Mutating an antibody against a DUF1801 domain protein

Let us begin with the surface our antibody covers: several short strands, their connecting loops and the edge of a helix, with nonpolar and charged side chains close together. It belongs to a DUF1801 domain-containing protein from Micrococcaceae, and our sequence may be just one domain of that protein.

The target: MHSIIRESAPSLEPIVRWGLPFYVKDGQDVCYIKPDKEYLVFGFGEVVNPIQEEGAHMHPVAWTITSLDEATEATIRGLVEKAVS

The starting antibody Fv: VH: QVQLLESGGKLVKPGGSLRLSCAASGFTLSDYGMIWIRQAPGKGLEWISYINGKYDFSIYADSLMGRFTISRDNAKNSLYLQMNSLRTEDTAVYYCARVIMEIPDEDDDTYYVDHWGQGTLVTVSS VL: DIVMTQSPLSLPVTPGEPASISCRSSQSVVDNYGNNWLEWYLQKPGQSPQLLIYLASNRFSGVPDRFSGSGSGTDFTLKISRVEAEDAGVYYCMQARFLPWTFGGGTKVEIK

A model of the two together, with the target as the first chain:
Amino acid sequence: MHSIIRESAPSLEPIVRWGLPFYVKDGQDVCYIKPDKEYLVFGFGEVVNPIQEEGAHMHPVAWTITSLDEATEATIRGLVEKAVS
Amino acid sequence: QVQLLESGGKLVKPGGSLRLSCAASGFTLSDYGMIWIRQAPGKGLEWISYINGKYDFSIYADSLMGRFTISRDNAKNSLYLQMNSLRTEDTAVYYCARVIMEIPDEDDDTYYVDHWGQGTLVTVSS
Amino acid sequence: DIVMTQSPLSLPVTPGEPASISCRSSQSVVDNYGNNWLEWYLQKPGQSPQLLIYLASNRFSGVPDRFSGSGSGTDFTLKISRVEAEDAGVYYCMQARFLPWTFGGGTKVEIK
């Protein structure tokens, strides 16, 4: 997961925050990874919302990942690229 | 009392592999971050890798990615460094060290390396 | 990677005199809360390193009050108000803001 984010957005600087890997640009939290026992969470920083649609009442900000297959990796790369653009 | 004891350092030929061990006592390894740091003879300190105790993830220095793997065995309260495709420039004393992470609140997140092991010497030579 | 530059490389000191060591980072190590993620370590001859200062200015437990750290952003200083024989060794700064965490090249303090 870390390598996917580094490859997709090499301009992001990794830090440790609250014991978790965060990925920062210009002092702003862009995304993070939260591992858990059987899954991991990928989420956006508070001020990053690349999937916000006009008129929507809910905005996706985090995903639970149960398997890191090729399709899931491609989705994550797309999300990371949108978050830094 | 907190103790860290590295072992497994020895002479290996270039291209070889070696696993270092770090036995922790006086604390529960899974409650802390742990790191490996190395020091080539007569040189300064180089951070190698970090493993989180609570959130099972690890990060490596980019120059070592793919050759070295950090891991832990919570049942043995031990940390490991698997080193593959060794080169002469990997010759160093290898230290394991504990990272204190104060319980986060909204404004104060603190990390420091409070305890270092004694080190174990790895020599990579023909 | 953040490059940490220390000066001087070698610092001979007469016992009882003050010492000052400089550390400069290639980019700012301050976070959004104003914390400077800069640490100081001492490696005495034949020993593993030991922590002296964290967050630029906080003395670690058991470190004598003759050691003090200061600075912000990219420029940091470790001062020893009165150097003692036991202070001999190599002093390293380290930034802990961004991965990979990186060390300075070291400053060797020698007692004359």

All structures and effects here come from computation, not from experiment. Antibody residues carry H: for the heavy chain or L: for the light chain, while target residues have no prefix. Numbering is sequential along each chain. Each round mutates the incumbent, the best design so far, and is judged against it.

Round 1. We try H:p.Tyr111Gln + L:p.Phe98Tyr, in CDR-H3 and CDR-L3. The starting antibody cannot be placed reliably, so the old contacts are unknown. Computed binding goes up, and both mutations are kept. H:Gln111 hydrogen-bonds to the backbone of Val16, while L:Tyr98 rests on Glu13, Ile15 and Val24. Either could help anchor the antibody on the strands.

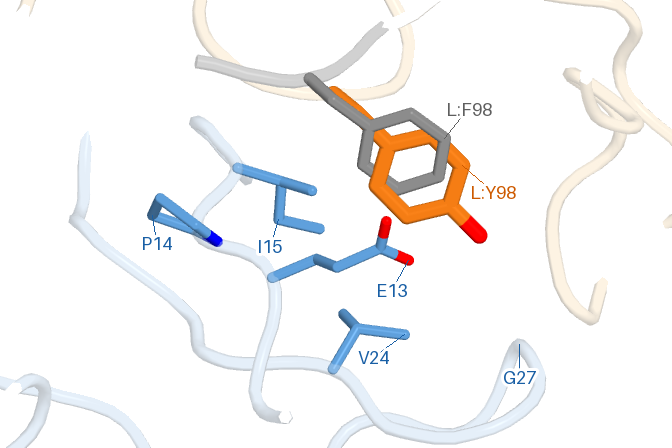
L:p.Phe98Tyr beside Glu13, Ile15 and Val24, with the old side chain gray, the new one orange and target residues blue. These views use one predicted model apiece and draw its polar contacts as dashes; the text goes by what most predictions agree on, which may be fewer bonds.

Round 2. Next comes L:p.Tyr33Gln + L:p.Tyr98His. The first tyrosine, in CDR-L1, hydrogen-bonds to Arg17, and the second covers Glu13, Ile15 and Val24. The pair is predicted to be deleterious, so the incumbent stays. No dependable binding mode emerges, and we cannot tell which tyrosine is missed.

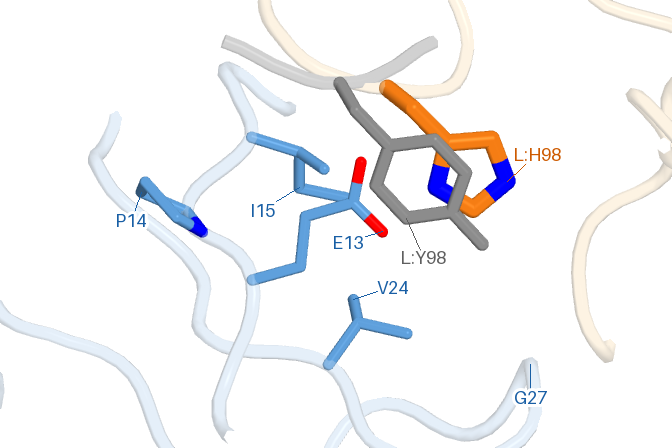
L:p.Tyr98His with Glu13, Ile15 and Val24.

Round 3. H:p.Asn52Phe replaces a CDR-H2 asparagine that touches Gly19 and hydrogen-bonds to its backbone. Computed binding goes up sharply, giving us a new incumbent. The ring lies against Val16, Gly19, Leu20 and Pro21, and burying this nonpolar patch probably outweighs the lost hydrogen bond. Nearby, H:Tyr55 shifts from Leu20 and Lys34 to Pro35, Asp36 and Lys37.

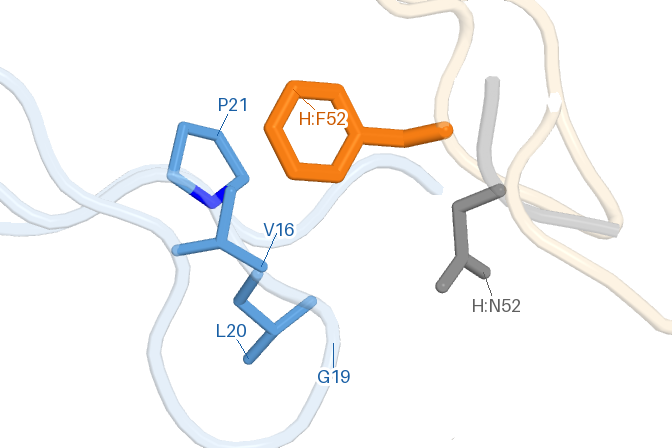
H:p.Asn52Phe with Val16, Gly19, Leu20 and Pro21.

Round 4. Consider H:p.Tyr50Val + H:p.Gly53Ala + H:p.Gln111His. In CDR-H2, H:Tyr50 touches Val16 and H:Gly53 has no lasting contact, while H:Gln111 meets Val16 through packing and a backbone hydrogen bond. The combination is predicted to be beneficial, and all three carry forward. Among them only H:His111 steadily contacts the target, at Val16. Elsewhere, H:Met101 reaches Val16 as L:Leu99 leaves it, and H:Asp109 and L:Asp31 gain salt bridges to Arg17. The benefit may therefore be indirect, with no single mutation to credit.

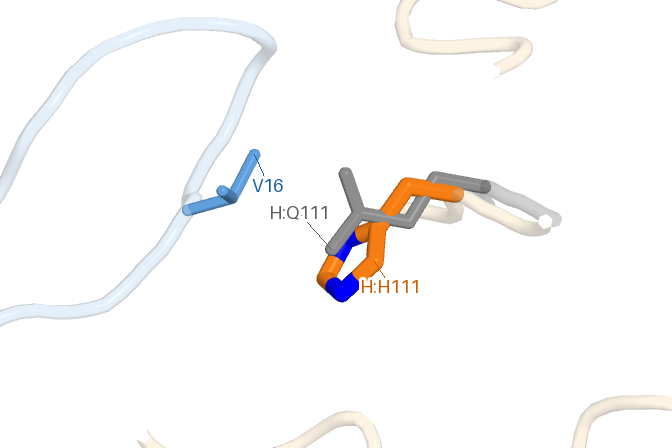
H:p.Gln111His with Val16.

Round 5. H:p.Phe52Asn + H:p.Tyr55Phe alters the ring on the nonpolar patch and the ring on Pro35, Asp36 and Lys37. Computed binding goes down, and we keep neither. H:Asn52 only grazes Gly19, while H:Phe55 moves onto Val16, Leu20 and Pro21. This substitute cover apparently comes at a price, since H:Phe57 loses Pro35 and H:Asp109 loses its salt bridge.

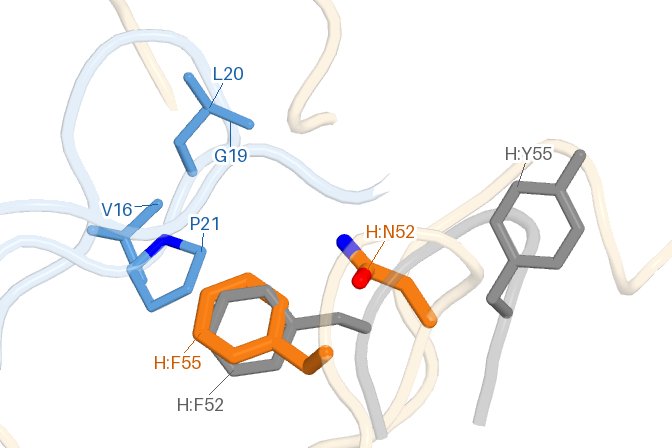
H:p.Phe52Asn + H:p.Tyr55Phe with Val16, Gly19, Leu20 and Pro21, the old antibody superimposed on the new pose.

Round 6. Now take H:p.Phe57Leu + L:p.Leu99Gly + L:p.Trp101Ser. H:Phe57, in CDR-H2, contacts His2, Pro21, Ile33 and Pro35. In CDR-L3, L:Leu99 sits on Pro14 and Ile15, sharing a backbone hydrogen bond with Pro14, and L:Trp101 touches Val16. The set is predicted to be strongly deleterious and is dropped. The antibody no longer docks convincingly, plausibly because so much nonpolar bulk disappears at once.

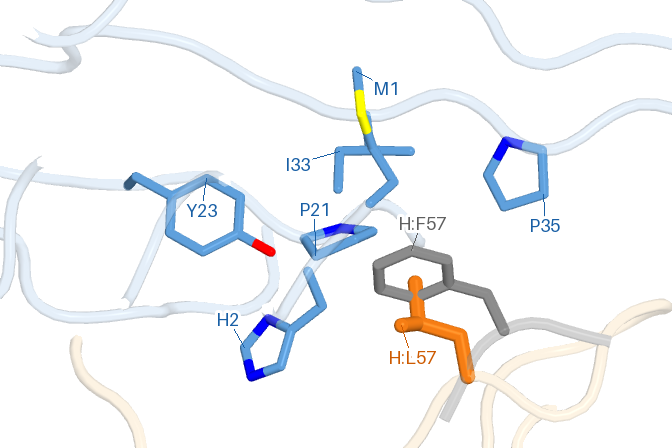
H:p.Phe57Leu with His2, Pro21, Ile33 and Pro35.

Round 7. In H:p.Met101Lys + L:p.Asp31Tyr + L:p.Tyr98Arg, we change the CDR-H3 methionine on Val16 and Gly19, the CDR-L1 aspartate paired with Arg17, and the tyrosine on Glu13, Ile15 and Val24. Computed binding goes down, so the incumbent holds. H:Lys101 touches Trp18, L:Tyr31 spreads over Ile15, Arg17, Val24 and Gly27 and hydrogen-bonds to Asp29, and L:Arg98 forms a salt bridge with Glu13. These gains seem not to repay the lost nonpolar packing and Arg17 pairing.

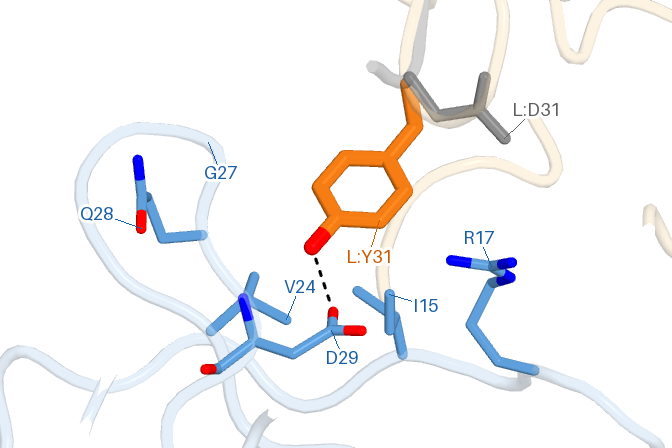
L:p.Asp31Tyr with Ile15, Arg17, Val24, Gly27 and Asp29.

Round 8. L:p.Asp31Leu + L:p.Leu99Tyr changes that same partner of Arg17, along with the leucine on Pro14 and Ile15. Computed binding goes down steeply, and both are discarded. Without a trustworthy structure, we can only suspect the missing charge, crowding by the larger ring, or both.

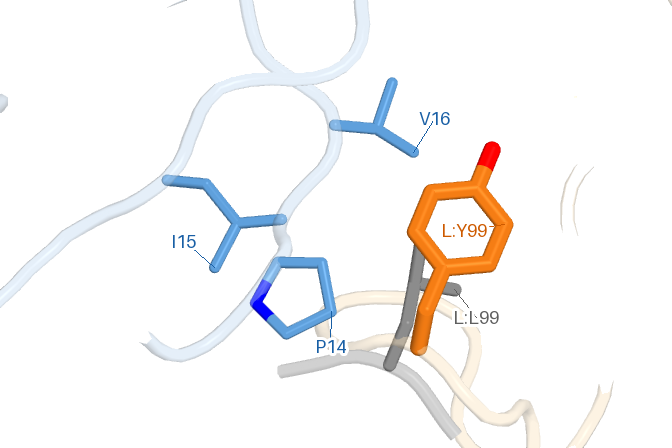
L:p.Leu99Tyr with Pro14, Ile15 and Val16.

Round 9. With H:p.Phe57Lys + L:p.Tyr33Leu, we exchange the ring on His2, Pro21, Ile33 and Pro35 and the ring against Arg17. This is predicted to be highly deleterious, and the incumbent remains. H:Lys57 retains only Pro35, and L:Leu33 merely brushes Arg17 and Trp18. A flexible, charged lysine probably suits that largely nonpolar site poorly, though either mutation may contribute.

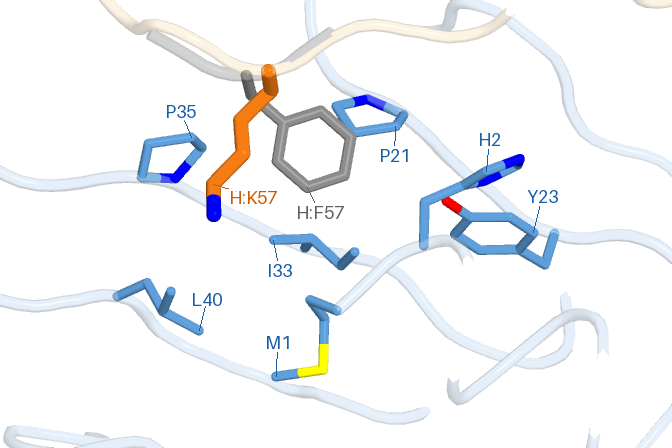
H:p.Phe57Lys with His2, Pro21, Ile33 and Pro35.

Round 10. L:p.Tyr98Lys changes only the tyrosine over Glu13, Ile15 and Val24. It is predicted to be neutral and is not adopted. Lysine still lies along Glu13 and Ile15, and its new salt bridge to Glu13 may offset the loss of Val24.

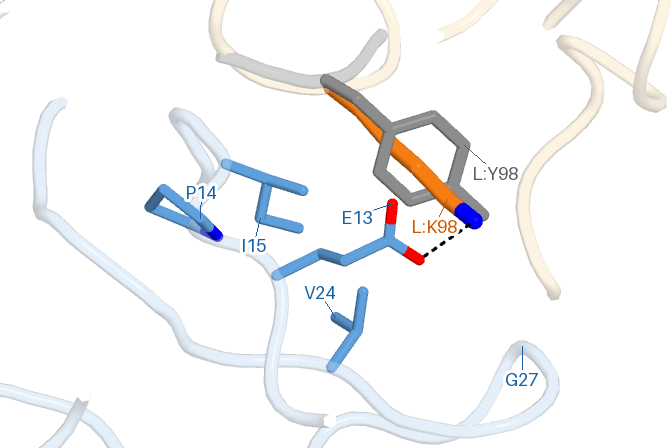
L:p.Tyr98Lys with Glu13, Ile15 and Val24.

Round 11. H:p.Phe52Gly + L:p.Leu99Gly concerns the ring on Val16, Gly19, Leu20 and Pro21 and the leucine on Pro14 and Ile15. Computed binding goes down a long way, and we leave both behind. The antibody's placement becomes uncertain. Glycine offers no side chain to bury and may also loosen both loops.

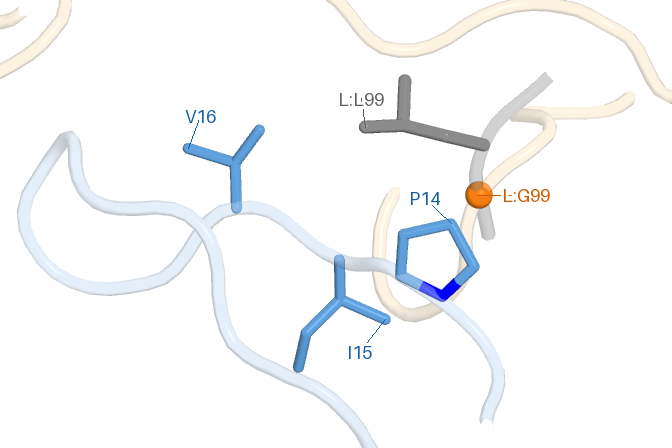
L:p.Leu99Gly with Pro14, Ile15 and Val16.

Round 12. Here we have H:p.Ile59Gln + H:p.Asp107Ile + L:p.Asp31Glu. H:Ile59 in CDR-H2 touches His2, H:Asp107 in CDR-H3 skims Trp18, and L:Asp31 pairs with Arg17. The trio is predicted to be deleterious and is set aside. H:Gln59 contacts His2 and Pro14, H:Ile107 finds no steady partner, and L:Glu31 preserves the salt bridge. These contacts do not explain the decline.

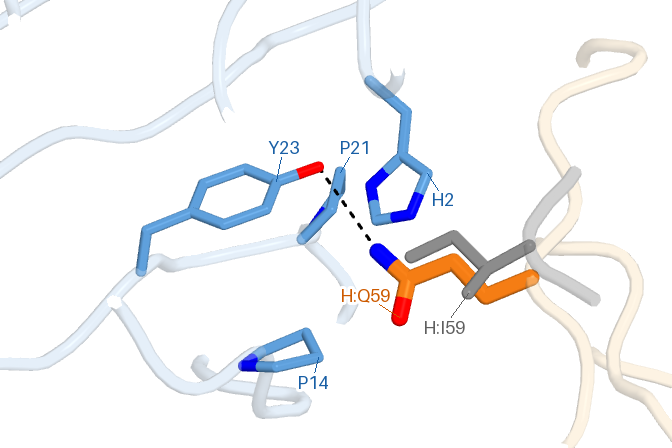
H:p.Ile59Gln with His2, Pro14, Pro21 and Tyr23.

Round 13. H:p.Phe57Leu + L:p.Arg97Gln + L:p.Leu99Trp involves the ring on His2, Pro21, Ile33 and Pro35, a CDR-L3 arginine near the like-charged Arg17, and the leucine on Pro14 and Ile15. Computed binding goes down markedly, so nothing is kept. L:Gln97 scarcely reaches Ile15 and L:Trp99 adds Val16, but H:Leu57 holds only Pro21. L:Trp101 also leaves Val16, and the H:Asp109 salt bridge breaks. These losses likely outweigh any relief from repulsion.

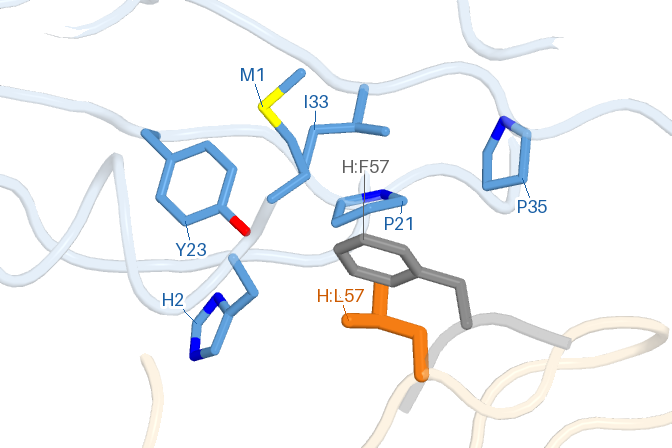
H:p.Phe57Leu with His2, Pro21, Ile33 and Pro35.

Round 14. H:p.Phe52Asn + H:p.Tyr55Phe + L:p.Arg97Phe changes the ring on the Val16 patch, the ring on Pro35 through Lys37, and the arginine near Arg17. The set is predicted to be strongly deleterious, leaving the incumbent in place. H:Asn52 hydrogen-bonds to the Gly19 backbone, H:Phe55 moves to Leu20 and Pro21, and L:Phe97 meets Ile15. H:Phe57 loses Ile33 and Pro35, again suggesting a less favorable seating of CDR-H2.

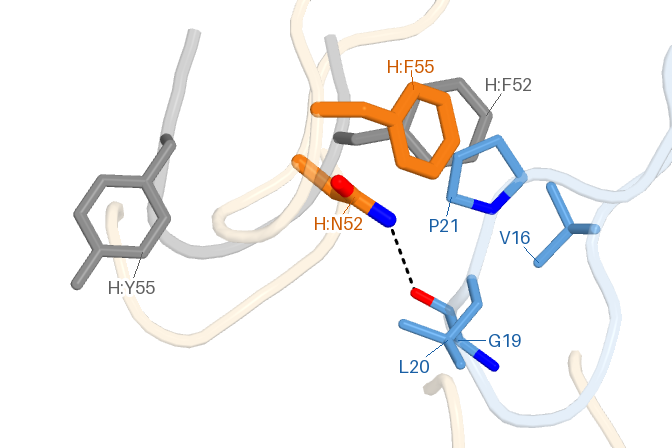
H:p.Phe52Asn + H:p.Tyr55Phe with Val16, Gly19, Leu20 and Pro21, the old antibody overlaid on the new pose.

Round 15. L:p.Asn32Tyr replaces a CDR-L1 asparagine hydrogen-bonded to the backbone of Gly27. Computed binding is essentially unchanged, and we retain the asparagine. Tyrosine makes only glancing contact with Gly27, so that hydrogen bond probably contributes little.

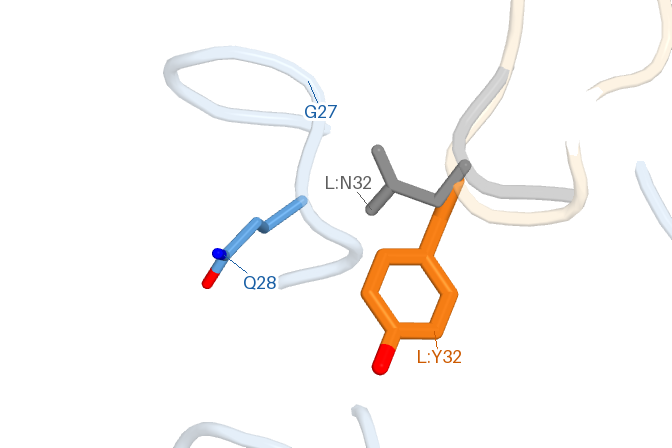
L:p.Asn32Tyr with Gly27 and Gln28.

Round 16. H:p.His111Tyr restores the starting residue where histidine leans on Val16. Computed binding goes down sharply, and histidine stays. Tyrosine also touches Val16, although L:Tyr33 loses Arg17. The larger ring may disturb its neighbors, but the contacts hardly account for so large an effect.

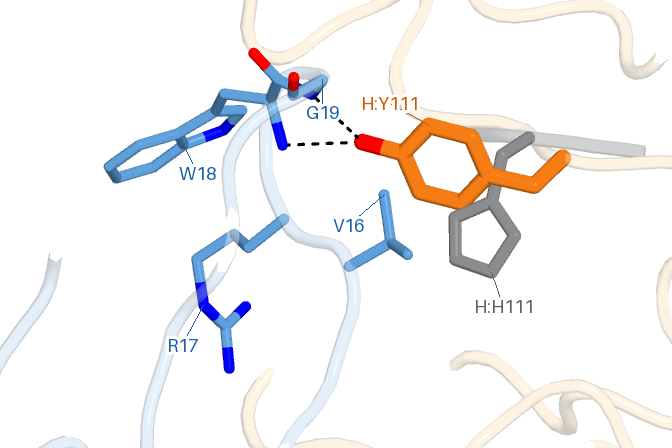
H:p.His111Tyr with Val16, Arg17, Trp18 and Gly19.

Round 17. H:p.Tyr55His + H:p.His111Val + L:p.Leu99Tyr changes the tyrosine on Pro35 through Lys37, the histidine on Val16, and the leucine on Pro14 and Ile15. It is predicted to be severely deleterious and is rejected. H:His55 trades Lys37 for Tyr39 and Leu40, L:Tyr99 adds Val16 and Pro21, and H:Val111 hardly reaches Val16. Meanwhile H:Phe52 slips off Val16, Gly19 and Leu20, a plausible source of the loss.

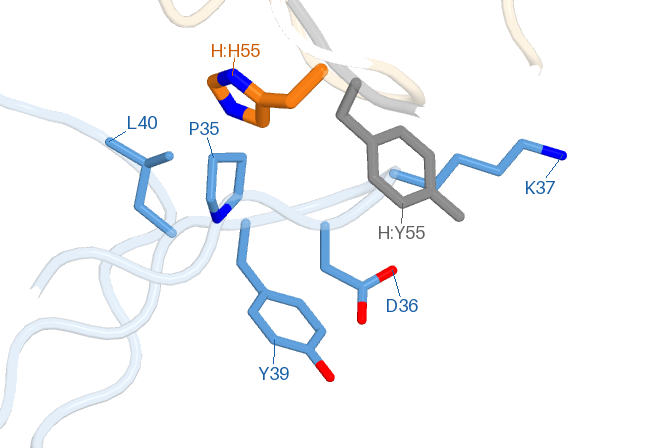
H:p.Tyr55His with Pro35, Asp36, Lys37, Tyr39 and Leu40.

Our best design is thus the incumbent from round 4, carrying H:p.Tyr50Val + H:p.Asn52Phe + H:p.Gly53Ala + H:p.Tyr111His + L:p.Phe98Tyr. Its computed binding is far above that of the start, and its interface is modelled with moderate confidence.

Its sequence: VH: QVQLLESGGKLVKPGGSLRLSCAASGFTLSDYGMIWIRQAPGKGLEWISVIFAKYDFSIYADSLMGRFTISRDNAKNSLYLQMNSLRTEDTAVYYCARVIMEIPDEDDDTHYVDHWGQGTLVTVSS VL: DIVMTQSPLSLPVTPGEPASISCRSSQSVVDNYGNNWLEWYLQKPGQSPQLLIYLASNRFSGVPDRFSGSGSGTDFTLKISRVEAEDAGVYYCMQARYLPWTFGGGTKVEIK

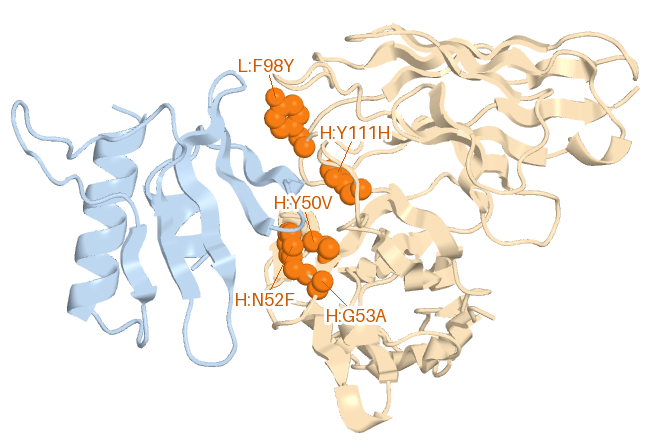
The whole final complex, with the target pale blue, the antibody pale orange and side chains that differ from the start as orange spheres.

So what does this target want? The predictions most clearly favor phenylalanine at H:52, covering Val16, Gly19, Leu20 and Pro21, and histidine over tyrosine at H:111, beside Val16. Single mutations support both choices. Combined mutations suggest, less firmly, keeping aromatic H:Tyr55 and H:Phe57 around Pro35, aliphatic L:Leu99 on Pro14 and Ile15, and nonpolar H:Met101 and L:Trp101 on Val16. They also favor surrounding Arg17 with acidic H:Asp109 and L:Asp31 and the ring of L:Tyr33.

There is predicted latitude at L:98, for tyrosine or lysine, and at L:32, for asparagine or tyrosine. The predictions disfavor designs that shrink the rings at H:52 or H:57, put a charge at H:57, or place glycine or a bulky aromatic at L:99. Above all, they caution against gaining new contacts at the cost of unseating CDR-H2 from its nonpolar surface.